Client: A tyrosine on one of the target's helices lies near a valine-bearing strand, and my minibinder's tryptophan is modelled against both. The target is a bacterial HTH gntR-type domain-containing protein.

Target sequence: MIIEIDFNSDEALYLQLRNQIILGIATARIREGDELPSVRQLAGDIGINMHTVNKAYAVLKQEGFVKVDRRRGAVIAIDTDRAETIRELRKELKVILAKVSCKNISREEVHALIDEIYEDYGGID

Starting binder: MLKLTKKEKEELKYIIEESKEFKELYEAIEKGISEKEYNKKFYKLIEKEPDIAWIIFYAYKKYLKQKKERNQ

Co-folded model of the target and the binder:
């Protein structure tokens, strides 16, 4: 697993890690059933604090991307309530779209950007 | 009180059986732990058993969410 952390970014390290794992799933670089490294191993491999990895894994489980397996540890598992997923998406999109609207980015431009982003994603069934 | 799904309880069962520190913190969360006491116990847990500590953090965040909902 290749994870790149930008220590110069304003974004919290645990969010960067969480985002890269989700993006890896969406682009099929990480697949359902894959084992994530142990917290100690990943922290050592990418040079970040175990607390940071710990927090990222907990958030991923909360968001329905990871399960606990006794023998395998943290395992990629997509287990998300569809109705809850739509509600959370609406909350996030409201703020994102308000920002772009305030900066005069058109609806058509946003739709085109969405299409471009989805070209990178694999199907997740 | 912390409420977990049946699936979540099954996931935690093996860890509770294998780790005394995890079990103690989990039980304290179920009984209503303060933030100060949680932080103290959590830092000891992650130092000794970092590979399971993320699971207790998940349980604590769920407890906080449920506590907030009850106080509203």
């Amino acid at each position: 697993m290749i994870i790149e952390i930008d220590f110069n970014s304003d974004e919290a390290l645990y969010l960067q890690l969480r985002n890269q794992i989700i993006l890896g799933i969406a682009t099929a670089r990480i697949r359902e059933g894959d084992e994530l490294p142990s917290v100690r191993q990943l922290a050592g491999d990418i040079g970040i604090n175990m607390h940071t990895v710990n927090k990222a894994y907990a958030v991923l489980k909360q968001e329905g991307f990871v399960k606990v397996d006794r023998r395998r540890g943290a395992v990629i598992a997509i287990d998300t309530d569809r109705a809850e997923t739509i509600r959370e998406l609406r909350k996030e999109l409201k703020v994102i779209l308000a920002k772009v609207s305030c900066k005069n980015i058109s609806r058509e431009e946003v739709h085109a950007l969405i299409d471009e982003i989805y070209e990178d994603y694999g199907g997740i069934d | 009180m912390l409420k977990l799904t049946k699936k979540e309880k099954e996931e935690l069962k093996y860890i509770i059986e294998e780790s005394k520190e995890f079990k103690e913190l989990y039980e304290a969360i179920e009984k209503g732990i303060s933030e100060k006491e949680y932080n103290k116990k959590f830092y000891k847990l992650i130092e000794k058993e970092p590979d399971i500590a993320w699971i207790i953090f998940y349980a604590y965040k769920k407890y906080l969410k449920q506590k907030k909902e009850r106080n509203q």

Consultant: That is target Tyr57, beneath Trp54 of the binder's fourth helix. The binder's first and third helices also reach the site. All structures and changes in binding here are computed, and none is backed by measurement. Each variant is compared with the reference, the best design so far.

Client: What does Ile15Tyr do in the binder's first helix?

Consultant: Predicted binding is essentially unchanged, so the start remains the reference. Ile15 only grazes target Val68, while tyrosine rests against it. However, binder Glu18 loses its salt bridge to target Arg70, among other shifts, so gains and losses may cancel.

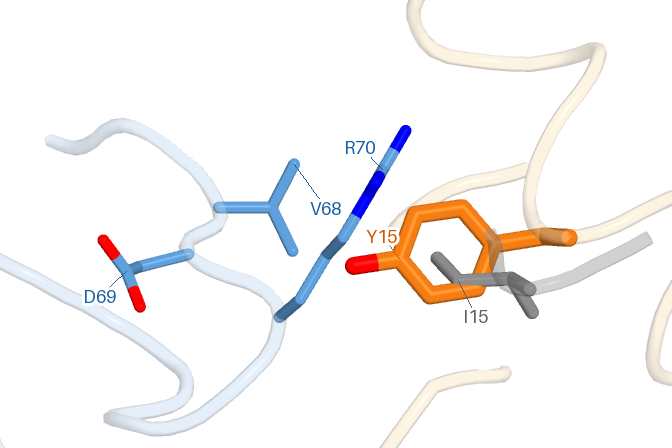
Ile15Tyr, with the old side chain in gray, the new one in orange, and target Val68, Asp69 and Arg70 in blue. Throughout, dashed lines are the polar contacts of just the one model drawn; only those that persist from model to model count as bonds in the text.

Client: And Ala53Asp, in the fourth helix?

Consultant: It ranks worse and is set aside. Alanine lies just within reach of target Asn54, and the aspartate variant cannot be placed reliably. A larger, charged group may not fit there.

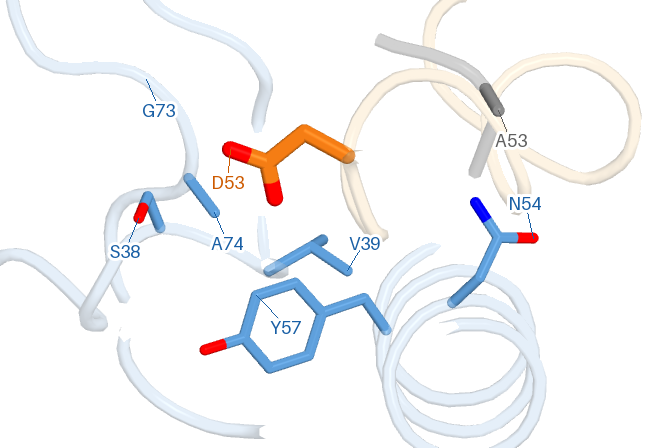
Ala53Asp overlaid on the reference pose, near target Val39, Asn54 and Tyr57.

Client: How does Phe42Tyr fare in the third helix?

Consultant: It is predicted to strengthen binding and becomes the reference. Phenylalanine only brushes target His51 and Asn54, whereas tyrosine hydrogen-bonds to both and packs against His51. The added hydroxyl probably supplies a partner these polar side chains can use. Binder Ile46, Phe57 and Tyr58 also gain packing along that target helix.

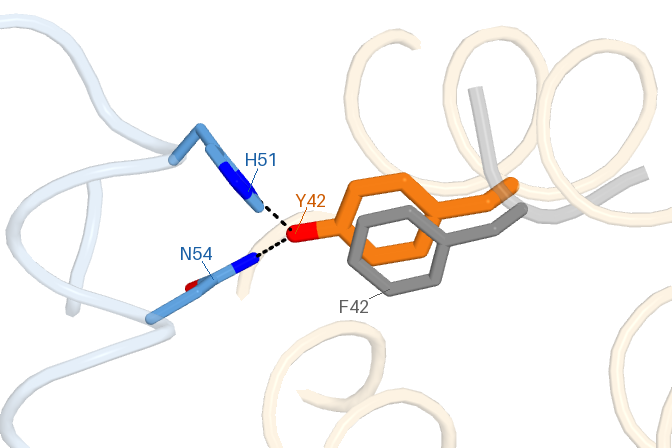
Phe42Tyr with target His51 and Asn54.

Client: What about Tyr58Phe, in the fourth helix?

Consultant: It ranks about level, and Tyr58 stays. Either ring lies against target Ala58, Lys61 and Gln62, which suggests that the ring does the work here and the hydroxyl adds little.

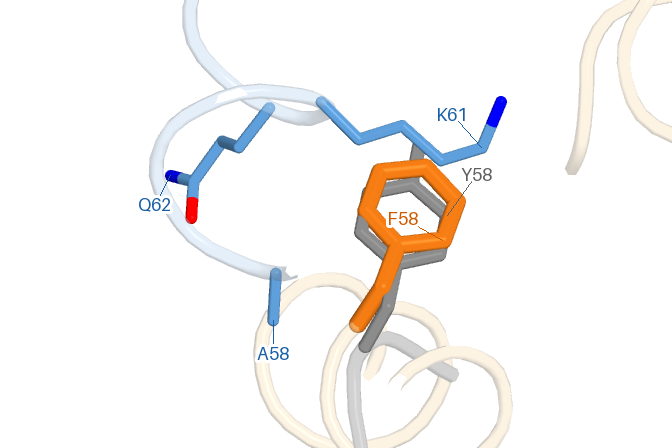
Tyr58Phe with target Ala58, Lys61 and Gln62.

Client: What happens with Trp54Leu, on the same helix?

Consultant: Predicted binding is greatly reduced, so tryptophan is kept. Its double ring spans target Asn54, Tyr57, Ala58 and Lys61 on the helix and Val66, Val68 and Ala74 on the strands. The leucine variant has no dependable bound arrangement. Leucine is hydrophobic too, but probably too small to bridge those surfaces.

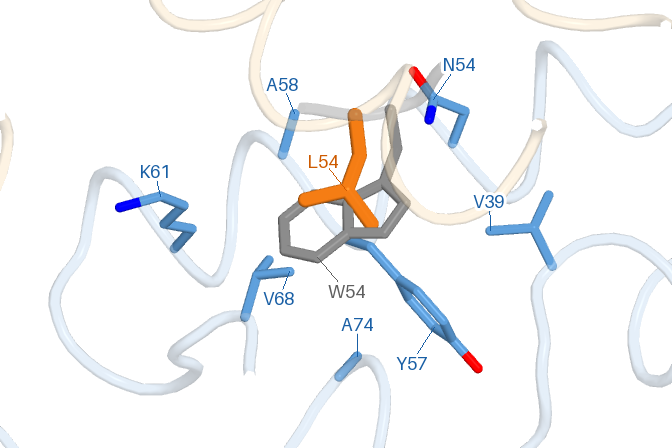
Trp54Leu among target Asn54, Tyr57, Lys61, Val68 and Ala74.

Client: And Asp51Glu, near the start of that helix?

Consultant: The edit is computed to be favorable and joins Tyr42 in the reference. Aspartate contacts target Ser38 and hydrogen-bonds to the backbone of Val39. Glutamate keeps those contacts, packs against Val39 and also bonds to the Arg40 backbone. Backbone NH groups are good partners for a carboxylate, and the extra methylene may let it settle against them more comfortably.

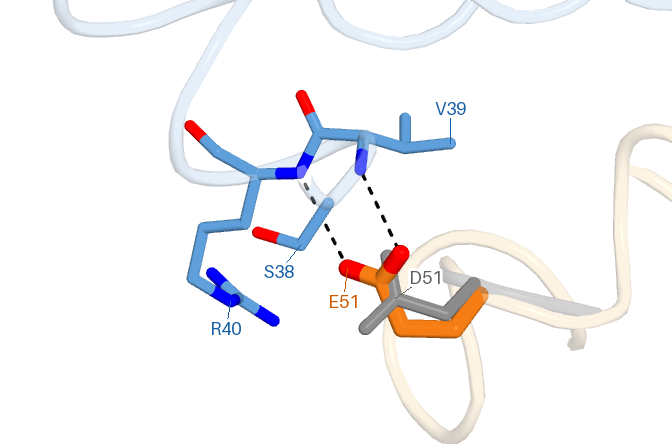
Asp51Glu beside target Ser38, Val39 and Arg40.

Client: How does Ala53Gly compare?

Consultant: It ranks far better and is carried forward. Like alanine, glycine hardly touches target Asn54, but neighboring binder Trp54 gains a hydrogen bond to that residue involving the backbone. Some packing disappears, including that of binder Ile46 on target Met50 and His51. Glycine usually costs a helix stability, so I infer that removing the methyl permits a closer approach worth that cost. Tight space would also fit the aspartate result.

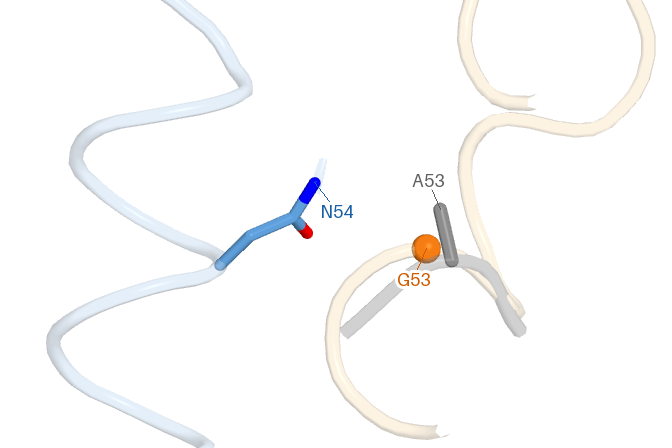
Ala53Gly next to target Asn54.

Client: With that reference, what does Trp54Phe give?

Consultant: It is inferior by the score and is not adopted. Phenylalanine retains the backbone hydrogen bond and much of the packing, and adds target Ala58, but loses Lys61 and Val66. Binder Tyr42 also loses its hydrogen bond to target Asn54. The smaller ring seems to cover only part of the tryptophan's site.

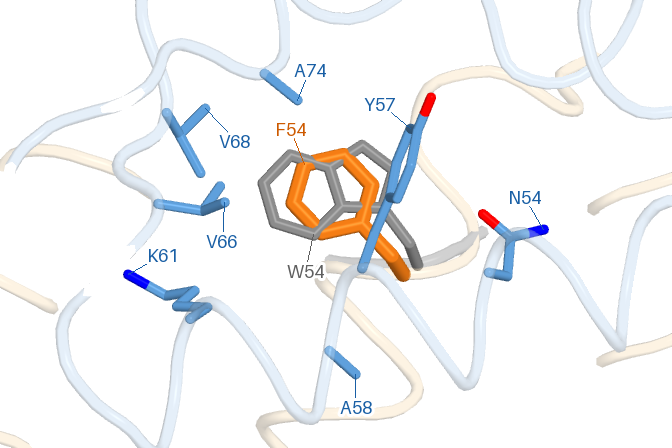
Trp54Phe with target Asn54, Tyr57, Ala58, Lys61, Val66 and Val68.

Client: Back in the first helix, what about Glu11Leu?

Consultant: It is predicted to weaken binding sharply, so Glu11 stays. Both side chains contact target Val68, but only glutamate forms a salt bridge with Lys61. Binder Glu8 picks up that lysine instead, while the bridge from binder Glu18 to target Arg70 is lost. The substitute pairing apparently cannot make up for an acid at position 11.

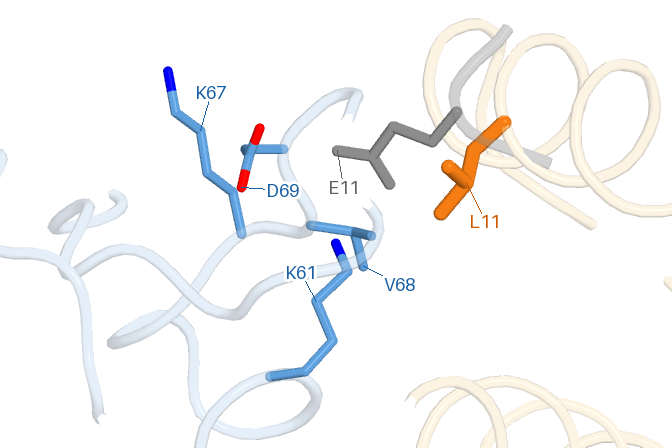
Glu11Leu near target Lys61, Lys67, Val68 and Asp69.

Client: Where does Tyr42Val rank?

Consultant: Far worse than the reference, which keeps its tyrosine. Valine makes no lasting contact with the target, giving up the hydrogen bonds to His51 and Asn54 and the packing on His51. It is presumably too short to reach, and its side chain cannot hydrogen-bond. Contacts gained elsewhere do not compensate.

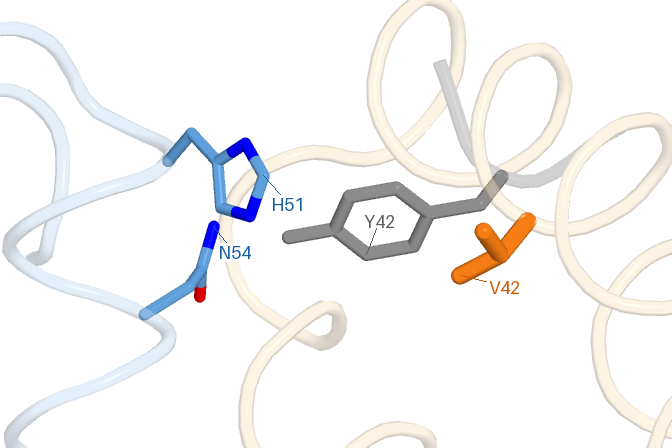
Tyr42Val with target His51 and Asn54.

Client: What is the prediction for Trp54Gln?

Consultant: It is computed to be strongly unfavorable and is dropped. Where tryptophan packs across the target's helix and strands, this variant yields no trustworthy placement. A flexible, polar amide is probably a poor match for that largely nonpolar patch.

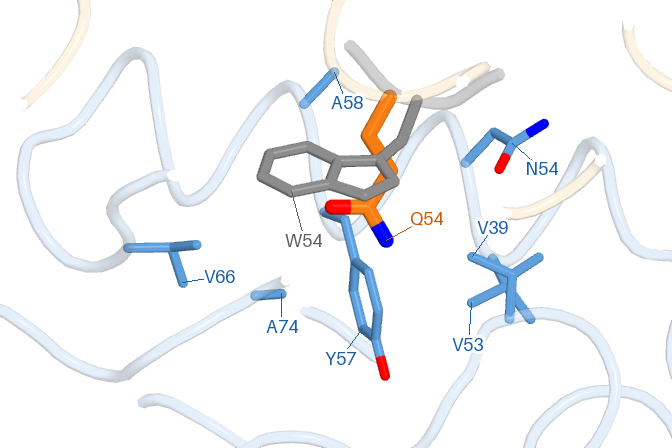
Trp54Gln overlaid on the reference pose, among target Val39, Asn54, Tyr57, Val66 and Ala74.

Client: And Glu47Ile, in the third helix?

Consultant: Predicted binding is greatly reduced, and Glu47 is retained. The glutamate only skims target Arg40, and the isoleucine variant's position on the target is uncertain. The contacts do not explain so large an effect.

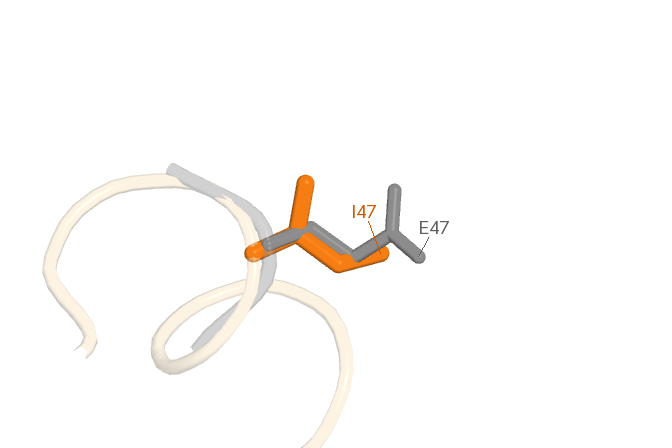
Glu47Ile overlaid on the reference pose, with no target residue close enough to draw.

Client: What does Glu51Gln do?

Consultant: It ranks far worse, leaving the reference as it is. Glutamate hydrogen-bonds to the backbone of target Val39 and Arg40, while the glutamine variant has no reliable docked structure. Since the side chains are nearly the same size, the negative charge is probably what matters.

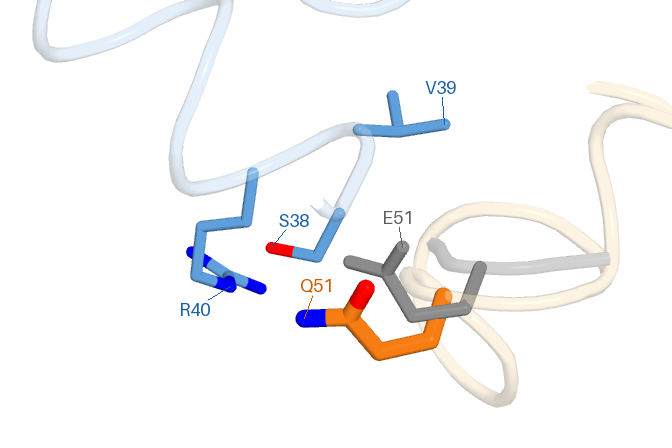
Glu51Gln overlaid on the reference pose, beside target Ser38, Val39 and Arg40.

Client: How about Ile55Leu, in the fourth helix?

Consultant: Predicted binding is about the same, so Ile55 remains. Leucine preserves the contact with target Val68 and adds one with Lys61. Either hydrophobic shape seems adequate, and an additional contact need not bring a better rank.

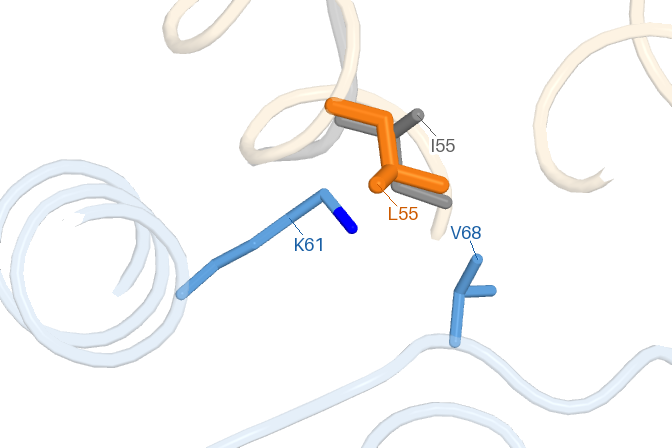
Ile55Leu with target Lys61 and Val68.

Client: And next door, Trp54Ile?

Consultant: That variant is far inferior by the score and is left behind. Isoleucine still meets target Asn54, Tyr57 and Val68 and adds Val39 and Ala58, but loses Lys61, Val66, Ala74 and the backbone hydrogen bond to Asn54. Binder Glu11 and Tyr14 lose packing as well. With phenylalanine the least damaging of these replacements, the site appears to prefer a broad, flat aromatic.

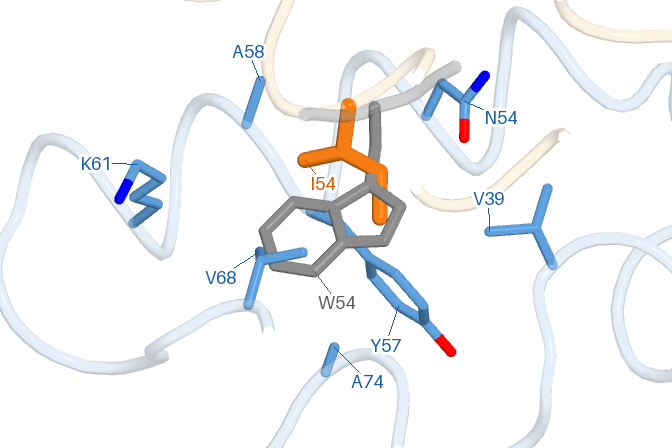
Trp54Ile among target Val39, Asn54, Tyr57, Ala58 and Val68.

Client: What does Glu51Asp do now that Gly53 is present?

Consultant: It is predicted to weaken binding, so glutamate stays. Aspartate bonds to the backbone of both target Val39 and Arg40 here, but lacks glutamate's packing on Ser38 and Val39. The longer side chain's advantage may therefore lie more in fit than in the hydrogen bonds alone.

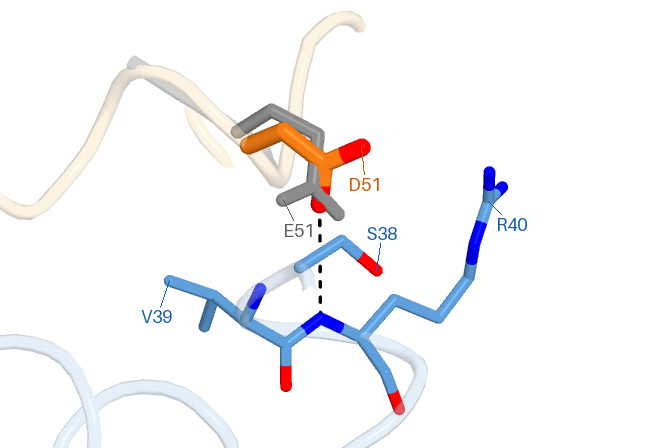
Glu51Asp beside target Ser38, Val39 and Arg40.

Client: What about Glu18Asp, in the first helix?

Consultant: It is computed to be roughly neutral, and the reference keeps Glu18. The shorter aspartate loses the salt bridge to target Arg70 and has no persistent contact in its place. That pairing seems to contribute little, perhaps because the arginine sits on a loop and water competes for it.

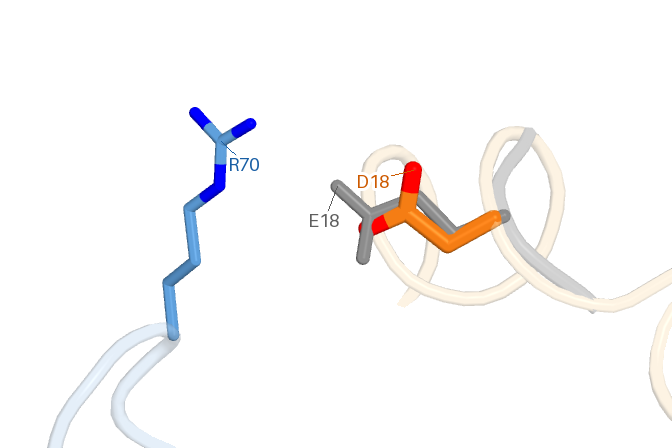
Glu18Asp with target Arg70.

Client: Which design is best overall?

Consultant: The one carrying Phe42Tyr/Asp51Glu/Ala53Gly. It ranks far better than the start, and its interface is predicted with confidence.

Final binder: MLKLTKKEKEELKYIIEESKEFKELYEAIEKGISEKEYNKKYYKLIEKEPEIGWIIFYAYKKYLKQKKERNQ

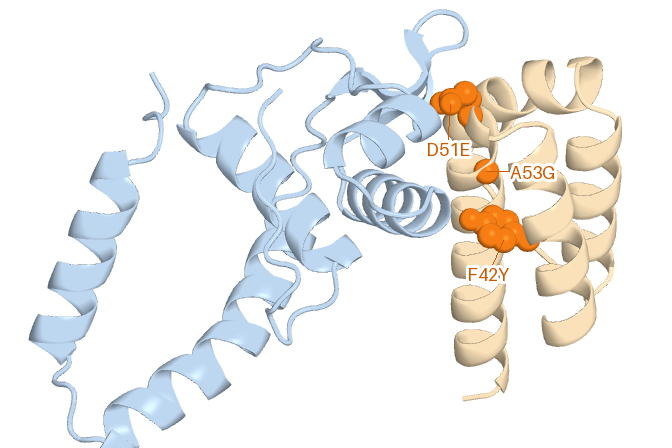
The whole final complex, with the target in pale blue, the binder in pale orange and the side chains that differ from the start as orange spheres.

Client: So what does this target want from a binder?

Consultant: The predictions favor a large aromatic at binder position 54, with tryptophan spanning target Tyr57 and the nearby strands, and glycine beside it at 53. They favor an acid at binder 51, glutamate over aspartate, against the backbone of target Val39 and Arg40. Tyrosine at binder 42 suits target His51 and Asn54, and glutamate at binder 11 suits target Lys61.

There is more latitude elsewhere in the binder: isoleucine or tyrosine at 15, either acid at 18, isoleucine or leucine at 55, and tyrosine or phenylalanine at 58. The predictions argue against shrinking Trp54 or Tyr42, putting aspartate at 53, or removing the charge at 11 or 51. They also disfavor isoleucine in place of Glu47, even though that glutamate scarcely reaches the target.